The target is endonuclease III, a bacterial DNA repair enzyme, and the sequence used here may be only one domain of it: MAQRKVPVADILDNLQQLYPDAHCELNYTTPFELLIATILSAQCTDKRVNEITAPMFQQLNQPEHYLHLTQEEMEEHIKGLGLYKNKSKNILETCRILYEKYNSEVPQTHAELEALPGVGRKTANVVLSNAFGIPAIAVDTHVFRVGNRLGLANSDNVDEVERQLMKRIPKEKWTDAHHWLIWHGRRVCSSRNPQCGSCTLQSMCKFAQAEAKKAKKPVTKKPAKSKVKT

The binder is an 85-residue minibinder, which started as: NRARRAFRRLRRRLARAFRMFRRQVRQAYRSYRSFRELRAGEGGSSGEKERQAREFLREKLAAVVKQYLQILRNYFQQFLDALRQ

The two are predicted to dock like this:
């Protein structure tokens, strides 16, 4: 059974033109700062994380600086973020491991990064690609949604979405595509009320084409309840 | 041709790396200014405070440069690998 091919190259070219300076919006100056900021970014906006880390990284910018903090002192630094108790516990233990096992350096493999408390596949991919230039595609809620809508992936499983994106996107474009999909998801292709009418990818977007067909059928519309919350 | 595509890819990656480097240098300088302002209200001689501020900046910039060089090394290696295919 033949299906219409997704125009991956054209999609990527369009995204590149839309977002020529797309990049990680977490503020950092070192791989360590990026690791911490990314742990903090779980279920939080990059803007909120940056507000917290701006003063924090002035004093706590190396693993050694965290070794003497109590749980309560760490919590006080990040109290404005969701999940701050677990994040504090994980950050303190991660810093201890970095200091004791890695000479205060951030490791550069998936296996080593994912062994750190609070560091899953997505966080490891963010650090590898942005801090070390090792090609990777981190799949967050924006990459997941936009990737599926554009037809670059077709799965409800995060690991499978990552696999499909890596298969379809040229490796040298993985890091940029990750940022393009995030920036598009934040600015145009939102979870609710995506701006398909003004989207320059409309003509090549599987989701936009399906929505256009629904609009041509005169039926009473009731909002479908989505169980995926952002 | 393959060599031309690999070279264009390298140029684009180098441009991206340089933009990131510039952002991180600016961030390091902002951190340095904030460090100086924080220390201005503390006791100690002004000579020692200035020495500590310079050391803080030097360490931040060294980290930024180290990261930049690691990224460049990876991109040039990927370029060389592409020429072998």

Every structure and outcome below was computed, not measured, so real binding could turn out differently.

## Gln67 to Ile

This substitution was predicted to be deleterious, so the starting design remained the parent sequence. Gln67 sat on the binder's second helix, against target Pro31 and Ala131. With Ile there, the side chain's position could not be modelled reliably enough to read its contacts. Ile is shorter than Gln and branched close to the backbone, so it may not have reached the same surfaces.

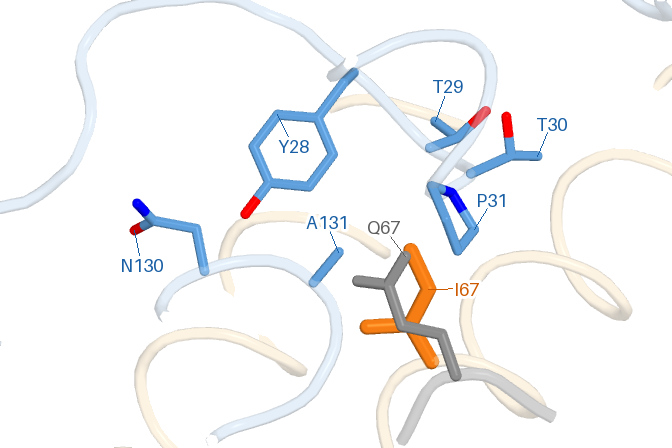
Close-up of Gln67 to Ile, with the old side chain in gray, the new one in orange and target residues Tyr28, Thr29, Thr30, Pro31, Asn130 and Ala131 in blue. Dashes in these pictures mark polar contacts in a single prediction; the text counts only contacts that most of the models share.

## Gln67 to Pro

Pro at the same position also came out behind in the prediction, and the parent sequence stayed as it was. The contacts of Gln67 with target Pro31 and Ala131 were again replaced by a side chain with no dependable placement. Pro is a poor fit inside a helix, which probably counted against it here.

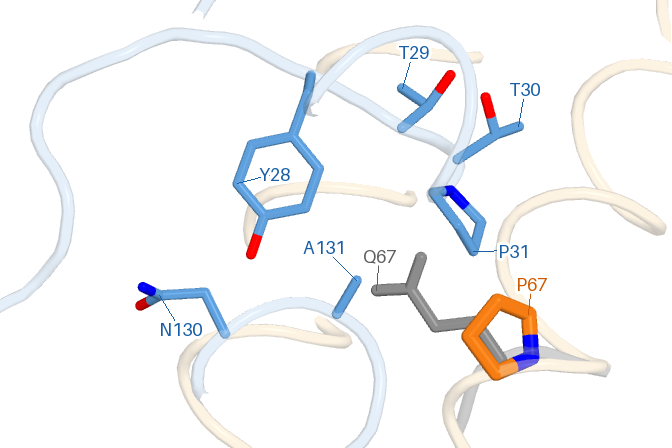
Close-up of Gln67 to Pro, laid onto the earlier design's pose, with target residues Tyr28, Thr29, Thr30, Pro31, Asn130 and Ala131.

## Gln24 to Asn

Predicted binding was reduced by this substitution on the first helix, and it was not kept. In the parent sequence, Gln24 only grazed target Tyr28 and Thr29. Asn keeps the amide group but is shorter, and its modelled position was too uncertain to show any contact. Lost reach is a plausible reason, though there was little contact to lose.

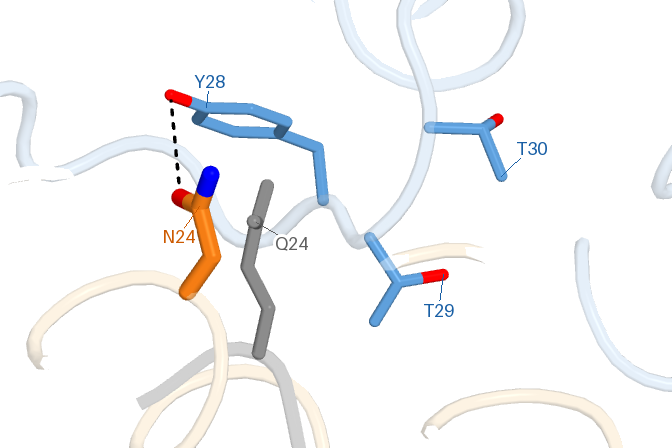
Close-up of Gln24 to Asn, with target residues Tyr28, Thr29 and Thr30.

## Phe35 to Ile

This candidate came out far ahead in the prediction and became the new parent sequence. Phe35, near the end of the first helix, had made only slight contact with target Gln58, whereas Ile35 packed against it. Binder Gln27 also gained a hydrogen bond to target Asn27. The smaller, non-aromatic side chain may have suited this spot better, but these modest contact changes don't fully account for so large a gain.

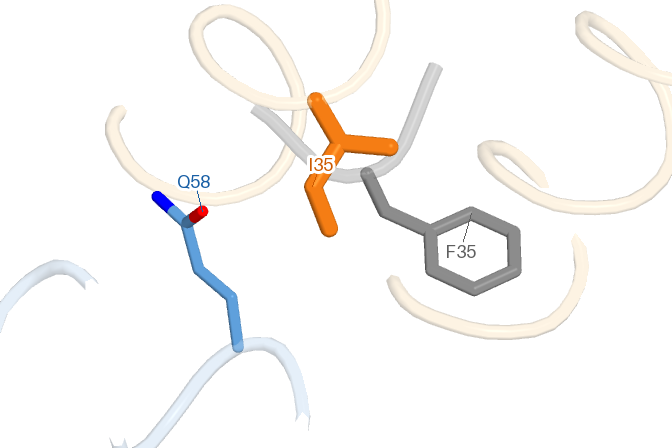
Close-up of Phe35 to Ile, with target residue Gln58.

## Gln24 to Asn, on the Ile35 background

Retested in the new parent sequence, this substitution was predicted to be strongly deleterious and was dropped. Gln24 now had more to lose: it packed on target Tyr28 and Thr29 and hydrogen-bonded to the backbone of Tyr28. Asn24 packed only on Thr29 and bonded to that residue's backbone instead. Binder Arg19 and Arg23 also lost their salt bridges with target Asp21, and Arg23 its packing on His23. Asn's shorter reach may explain the local shift; the model doesn't show why the arginines moved.

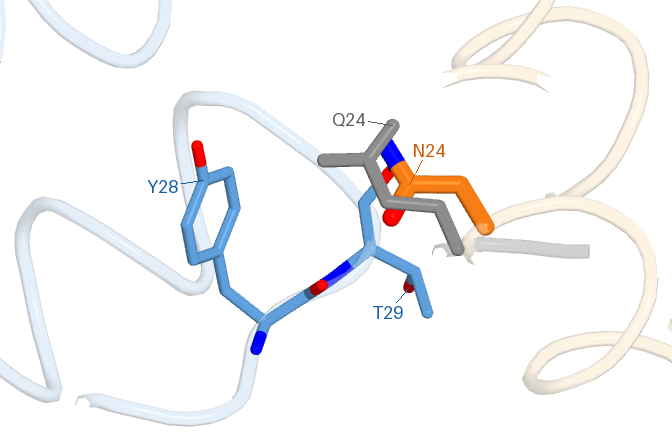
Close-up of Gln24 to Asn in the Ile35 design, with target residues Tyr28 and Thr29.

## Ile71 to Val

The prediction put this candidate behind, so Ile71 was retained. On the second helix, Ile71 packed on target Ala131 and Phe132; Val71 kept only Phe132. Val is the smaller of the two, so a loss of hydrophobic contact is the likely reason. A new hydrogen bond from binder Gln67 to the backbone of Ala131 did not make up for it.

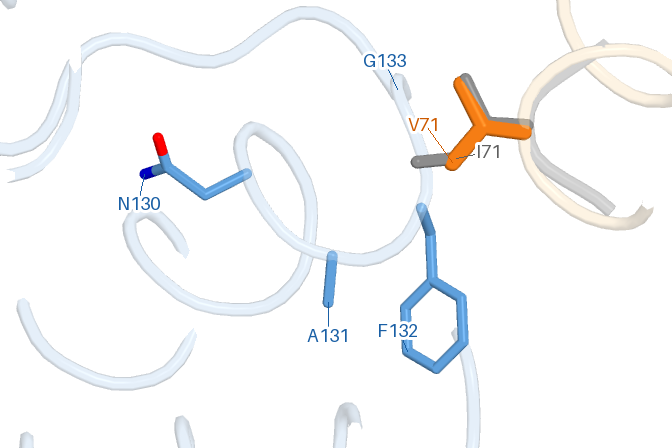
Close-up of Ile71 to Val, with target residues Asn130, Ala131, Phe132 and Gly133.

## Gln67 to Ser

Ser at position 67 was predicted to diminish binding, and the parent sequence was unchanged. Gln67 now packed on target Thr30 and Pro31, while Ser67 made only marginal contact with Thr29. Its side chain was probably too short to cover this surface. Binder Met20 gained packing on target Tyr28, without rescuing the result.

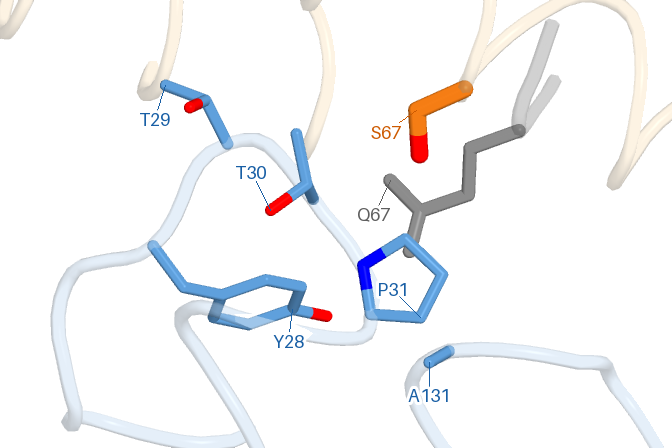
Close-up of Gln67 to Ser, with target residues Tyr28, Thr29, Thr30, Pro31 and Ala131.

## Asn74 to Glu

Here the substitution was predicted to be severely harmful, and it was rejected. Asn74, on the second helix, hydrogen-bonded to the backbone of target Phe132. Glu74 had no reliably modelled position, so that bond could no longer be seen. Glu is longer and negatively charged, either of which may have made it a poor replacement for the compact, neutral Asn.

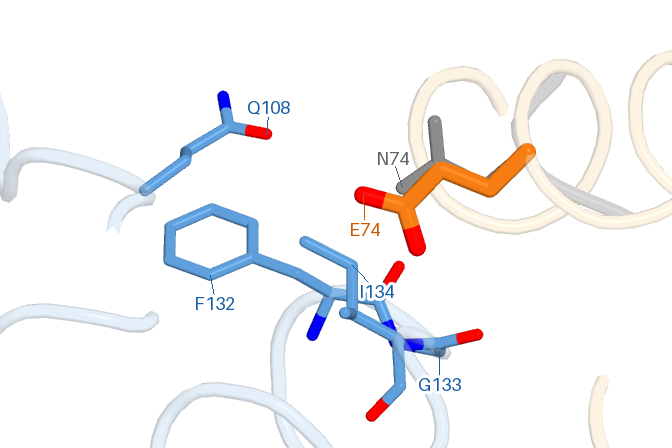
Close-up of Asn74 to Glu, laid onto the earlier design's pose, with target residues Gln108, Phe132, Gly133 and Ile134.

## Asn74 to Ile

A hydrophobic replacement did no better: predicted binding was greatly reduced, and Asn74 stayed. The hydrogen bond to the backbone of target Phe132 was gone, and Ile74 could not be placed with confidence. An Ile side chain cannot hydrogen-bond, which likely contributed to the drop.

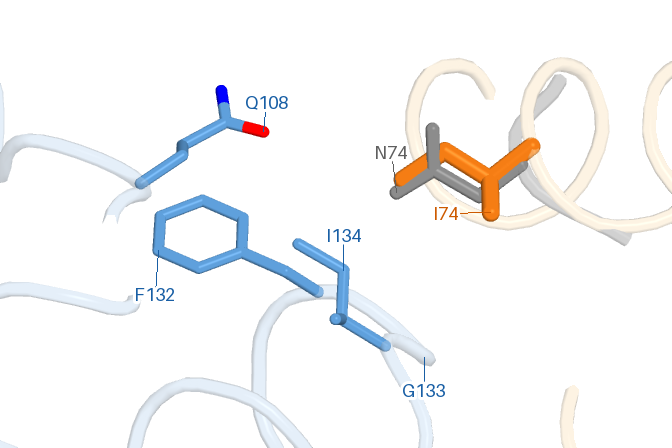
Close-up of Asn74 to Ile, laid onto the earlier design's pose, with target residues Gln108, Phe132, Gly133 and Ile134.

## Ile71 to Leu

Leu at position 71 came out far behind in the prediction, and the parent sequence kept Ile. The packing of Ile71 on target Ala131 and Phe132 gave way to a side chain without a trustworthy position. Leu is as hydrophobic and as large as Ile but branches differently, so side-chain shape may matter here as well as greasiness.

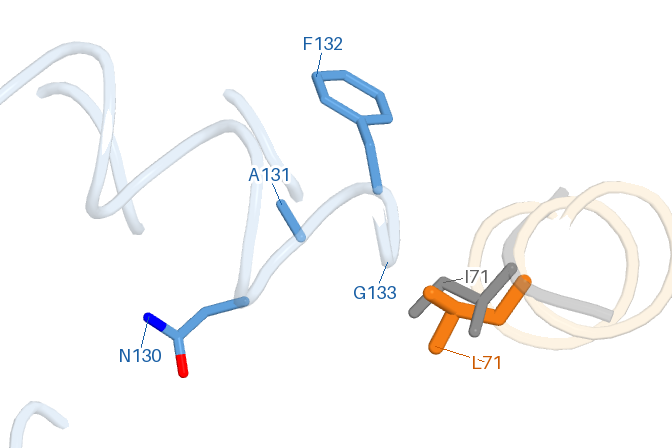
Close-up of Ile71 to Leu, laid onto the earlier design's pose, with target residues Asn130, Ala131, Phe132 and Gly133.

## Gln67 to Met

This substitution was predicted to be beneficial, and Met67 joined Ile35 in the parent sequence. Where Gln67 had packed on target Thr30 and Pro31, Met67 packed on Tyr28, Thr29, Thr30, Pro31 and Ala131. A long, flexible, hydrophobic side chain seems well suited to this broad patch. Binder Gln70 lost its packing on target Phe132, a cost that evidently did not outweigh the gain.

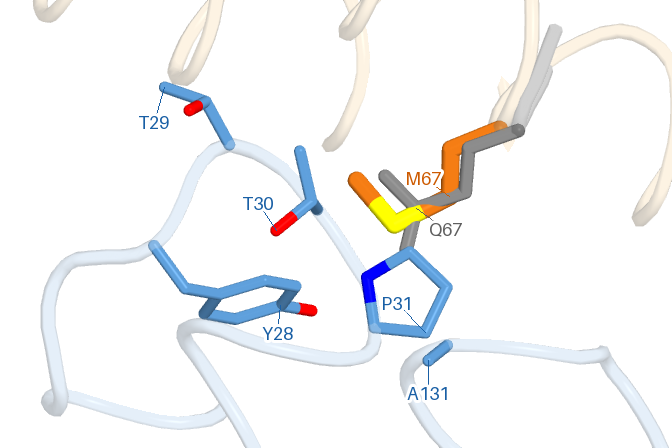
Close-up of Gln67 to Met, with target residues Tyr28, Thr29, Thr30, Pro31 and Ala131.

## Ala63 to Gln

The result was predicted to be neutral, so the parent sequence kept Ala63. That residue, on the second helix, only brushed target Thr30 and Thr29. Gln63 packed on Thr30, yet predicted binding was essentially unchanged. The extra contact apparently added little.

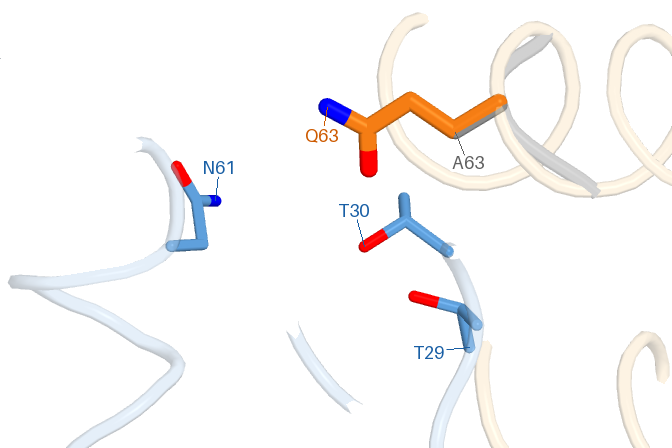
Close-up of Ala63 to Gln, with target residues Thr29, Thr30 and Asn61.

## Arg23 to Glu

Reversing the charge at this first-helix position was predicted to be harmful, and Arg23 was kept. Arg23 formed a salt bridge with target Asp21 and packed on His23; Glu23 held no steady contact with the target. Two negative charges, Glu23 and Asp21, would be expected to repel. Binder Gln24 also lost its hydrogen bond to the backbone of target Tyr28.

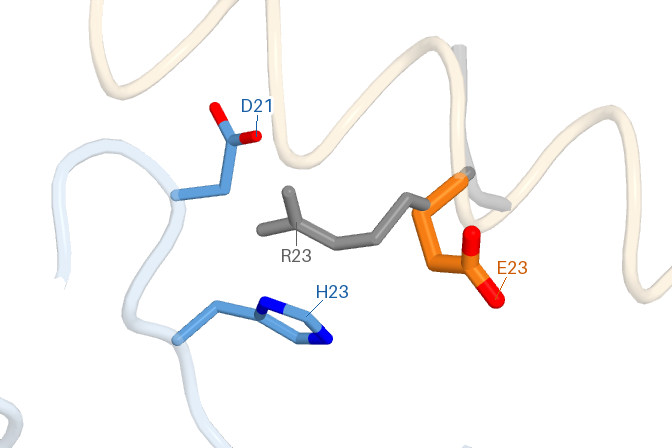
Close-up of Arg23 to Glu, with target residues Asp21 and His23.

## Gln78 to Leu

This candidate was level with the parent sequence in the prediction and was not adopted. Late in the second helix, Gln78 hydrogen-bonded to the backbone of target Gly133 and packed on Pro135. Leu78 gave up the bond but kept the packing. Hydrophobic contact with Pro135 may have offset the lost polar one.

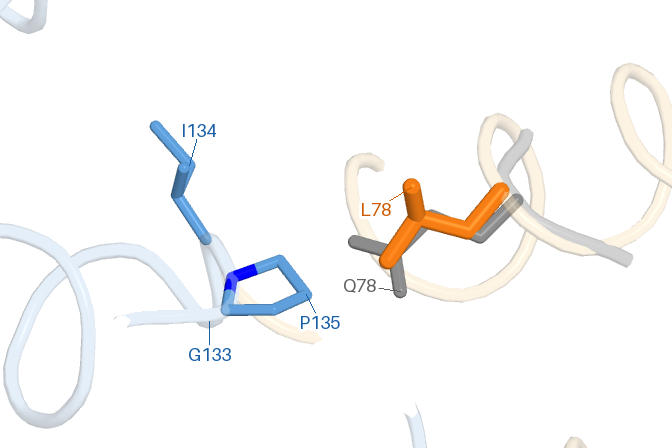
Close-up of Gln78 to Leu, with target residues Gly133, Ile134 and Pro135.

## Asn74 to Val

Val at position 74 was predicted to be deleterious, leaving Asn74 in place. Instead of hydrogen-bonding to the backbone of target Phe132, the side chain made only faint contact with Phe132 and Gly133. Like Ile, Val cannot replace that bond. Binder Gln78 lost its own bond to the backbone of Gly133 as well.

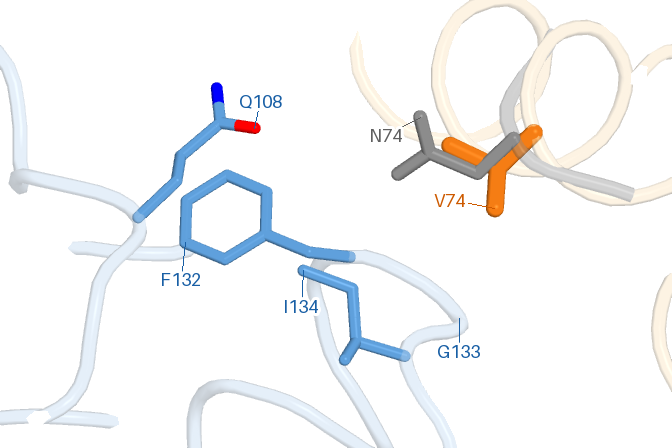
Close-up of Asn74 to Val, with target residues Gln108, Phe132, Gly133 and Ile134.

## Ala63 to Tyr

Predicted binding was reduced, and Ala63 remained. On paper the contacts improved: Ala63 had barely met target Thr29 and Thr30, while Tyr63 packed on Thr30 and hydrogen-bonded to target Gln62. The contacts therefore don't explain the loss; the bulk of Tyr may have carried a cost they don't show.

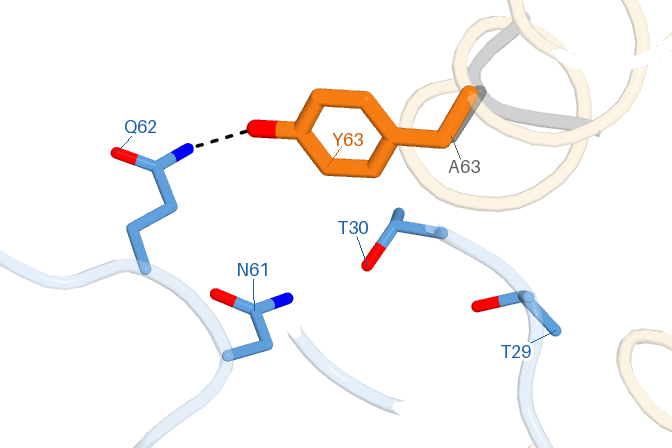
Close-up of Ala63 to Tyr, with target residues Thr29, Thr30, Asn61 and Gln62.

## Met20 to Ser

This substitution was predicted to be harmless but no improvement, so Met20 stayed. On the first helix, Met20 lightly touched target Tyr28 and Asn130, and Ser20 touched only Tyr28. With so little contact at stake, a small effect is unsurprising. Binder Gln24 did lose its hydrogen bond to the backbone of Tyr28, without a visible penalty overall.

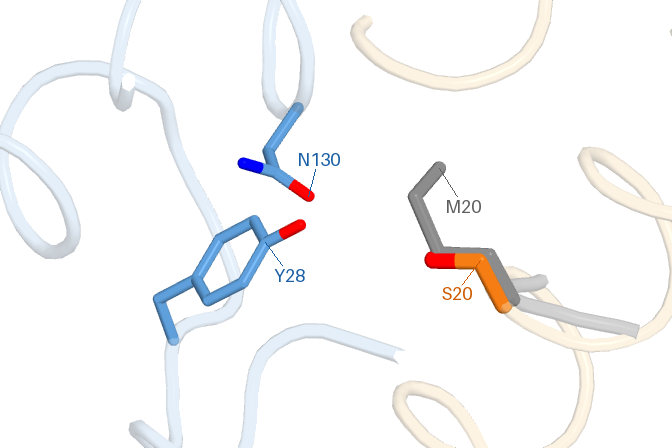
Close-up of Met20 to Ser, with target residues Tyr28 and Asn130.

## Arg9 to Ala

This candidate was predicted to boost binding and replaced the parent sequence. Arg9, near the start of the first helix, packed on target Glu172, and the much smaller Ala9 still did. Binder Arg12 gained packing on target Lys173. Ala may have left more room for its surroundings, but the contacts give only a partial explanation.

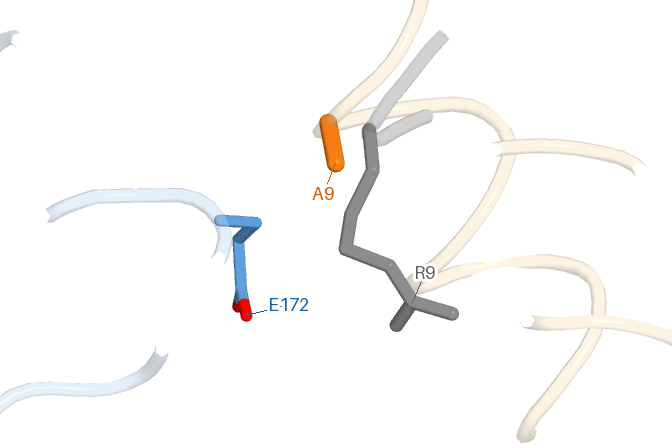
Close-up of Arg9 to Ala, with target residue Glu172.

## The final design and what this target wants

The best design overall carried Arg9 to Ala, Phe35 to Ile and Gln67 to Met, and came out far ahead of the starting design in the prediction: NRARRAFRALRRRLARAFRMFRRQVRQAYRSYRSIRELRAGEGGSSGEKERQAREFLREKLAAVVKMYLQILRNYFQQFLDALRQ

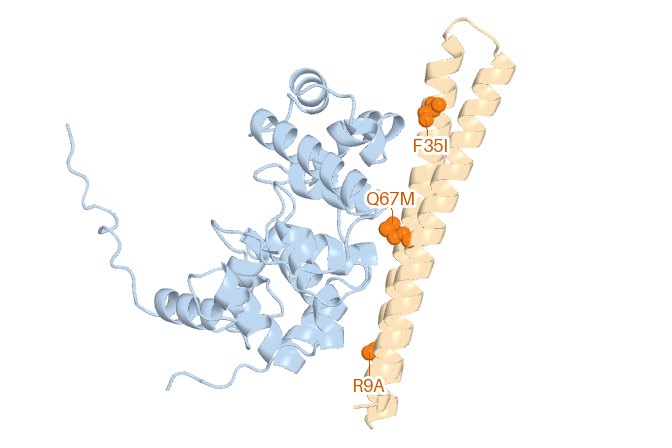
The whole final complex, with the target in pale blue, the binder in pale orange and the side chains that differ from the start as orange spheres.

On the second helix, the predictions favored a long, flexible hydrophobic residue at position 67, where Met spanned target Tyr28 through Pro31 and Ala131; Ile, Pro and Ser all fell short, although Ile and Pro were tested only before Ile35 was in place. They favored Ile at 71, against Ala131 and Phe132, over both Val and Leu. At 74 they favored Asn, hydrogen-bonded to the backbone of Phe132, over Glu, Ile and Val.

On the first helix, they favored Arg at 23, facing Asp21 and His23, and warned against negative charge there. Gln at 24 was preferred to the shorter Asn in both backgrounds, although its hydrogen bond to Tyr28 was not decisive by itself, since the Met20 to Ser candidate lost it at no predicted cost. Ile at 35, beside Gln58, was strongly preferred to Phe, and Ala at 9 to Arg, for reasons the contacts only partly showed.

Other positions were more forgiving. Gln at 63, Leu at 78 and Ser at 20 were each predicted to be neutral, but Tyr at 63 was harmful, so added contact alone was no guarantee of a gain. The final model also placed Arg16 and Arg19 in salt bridges with target Asp176 and Asp21, and Lys60 and Lys66 with Glu33 and Glu105. Those positions were never varied, so keeping positive charge there is a sensible inference rather than a tested lesson.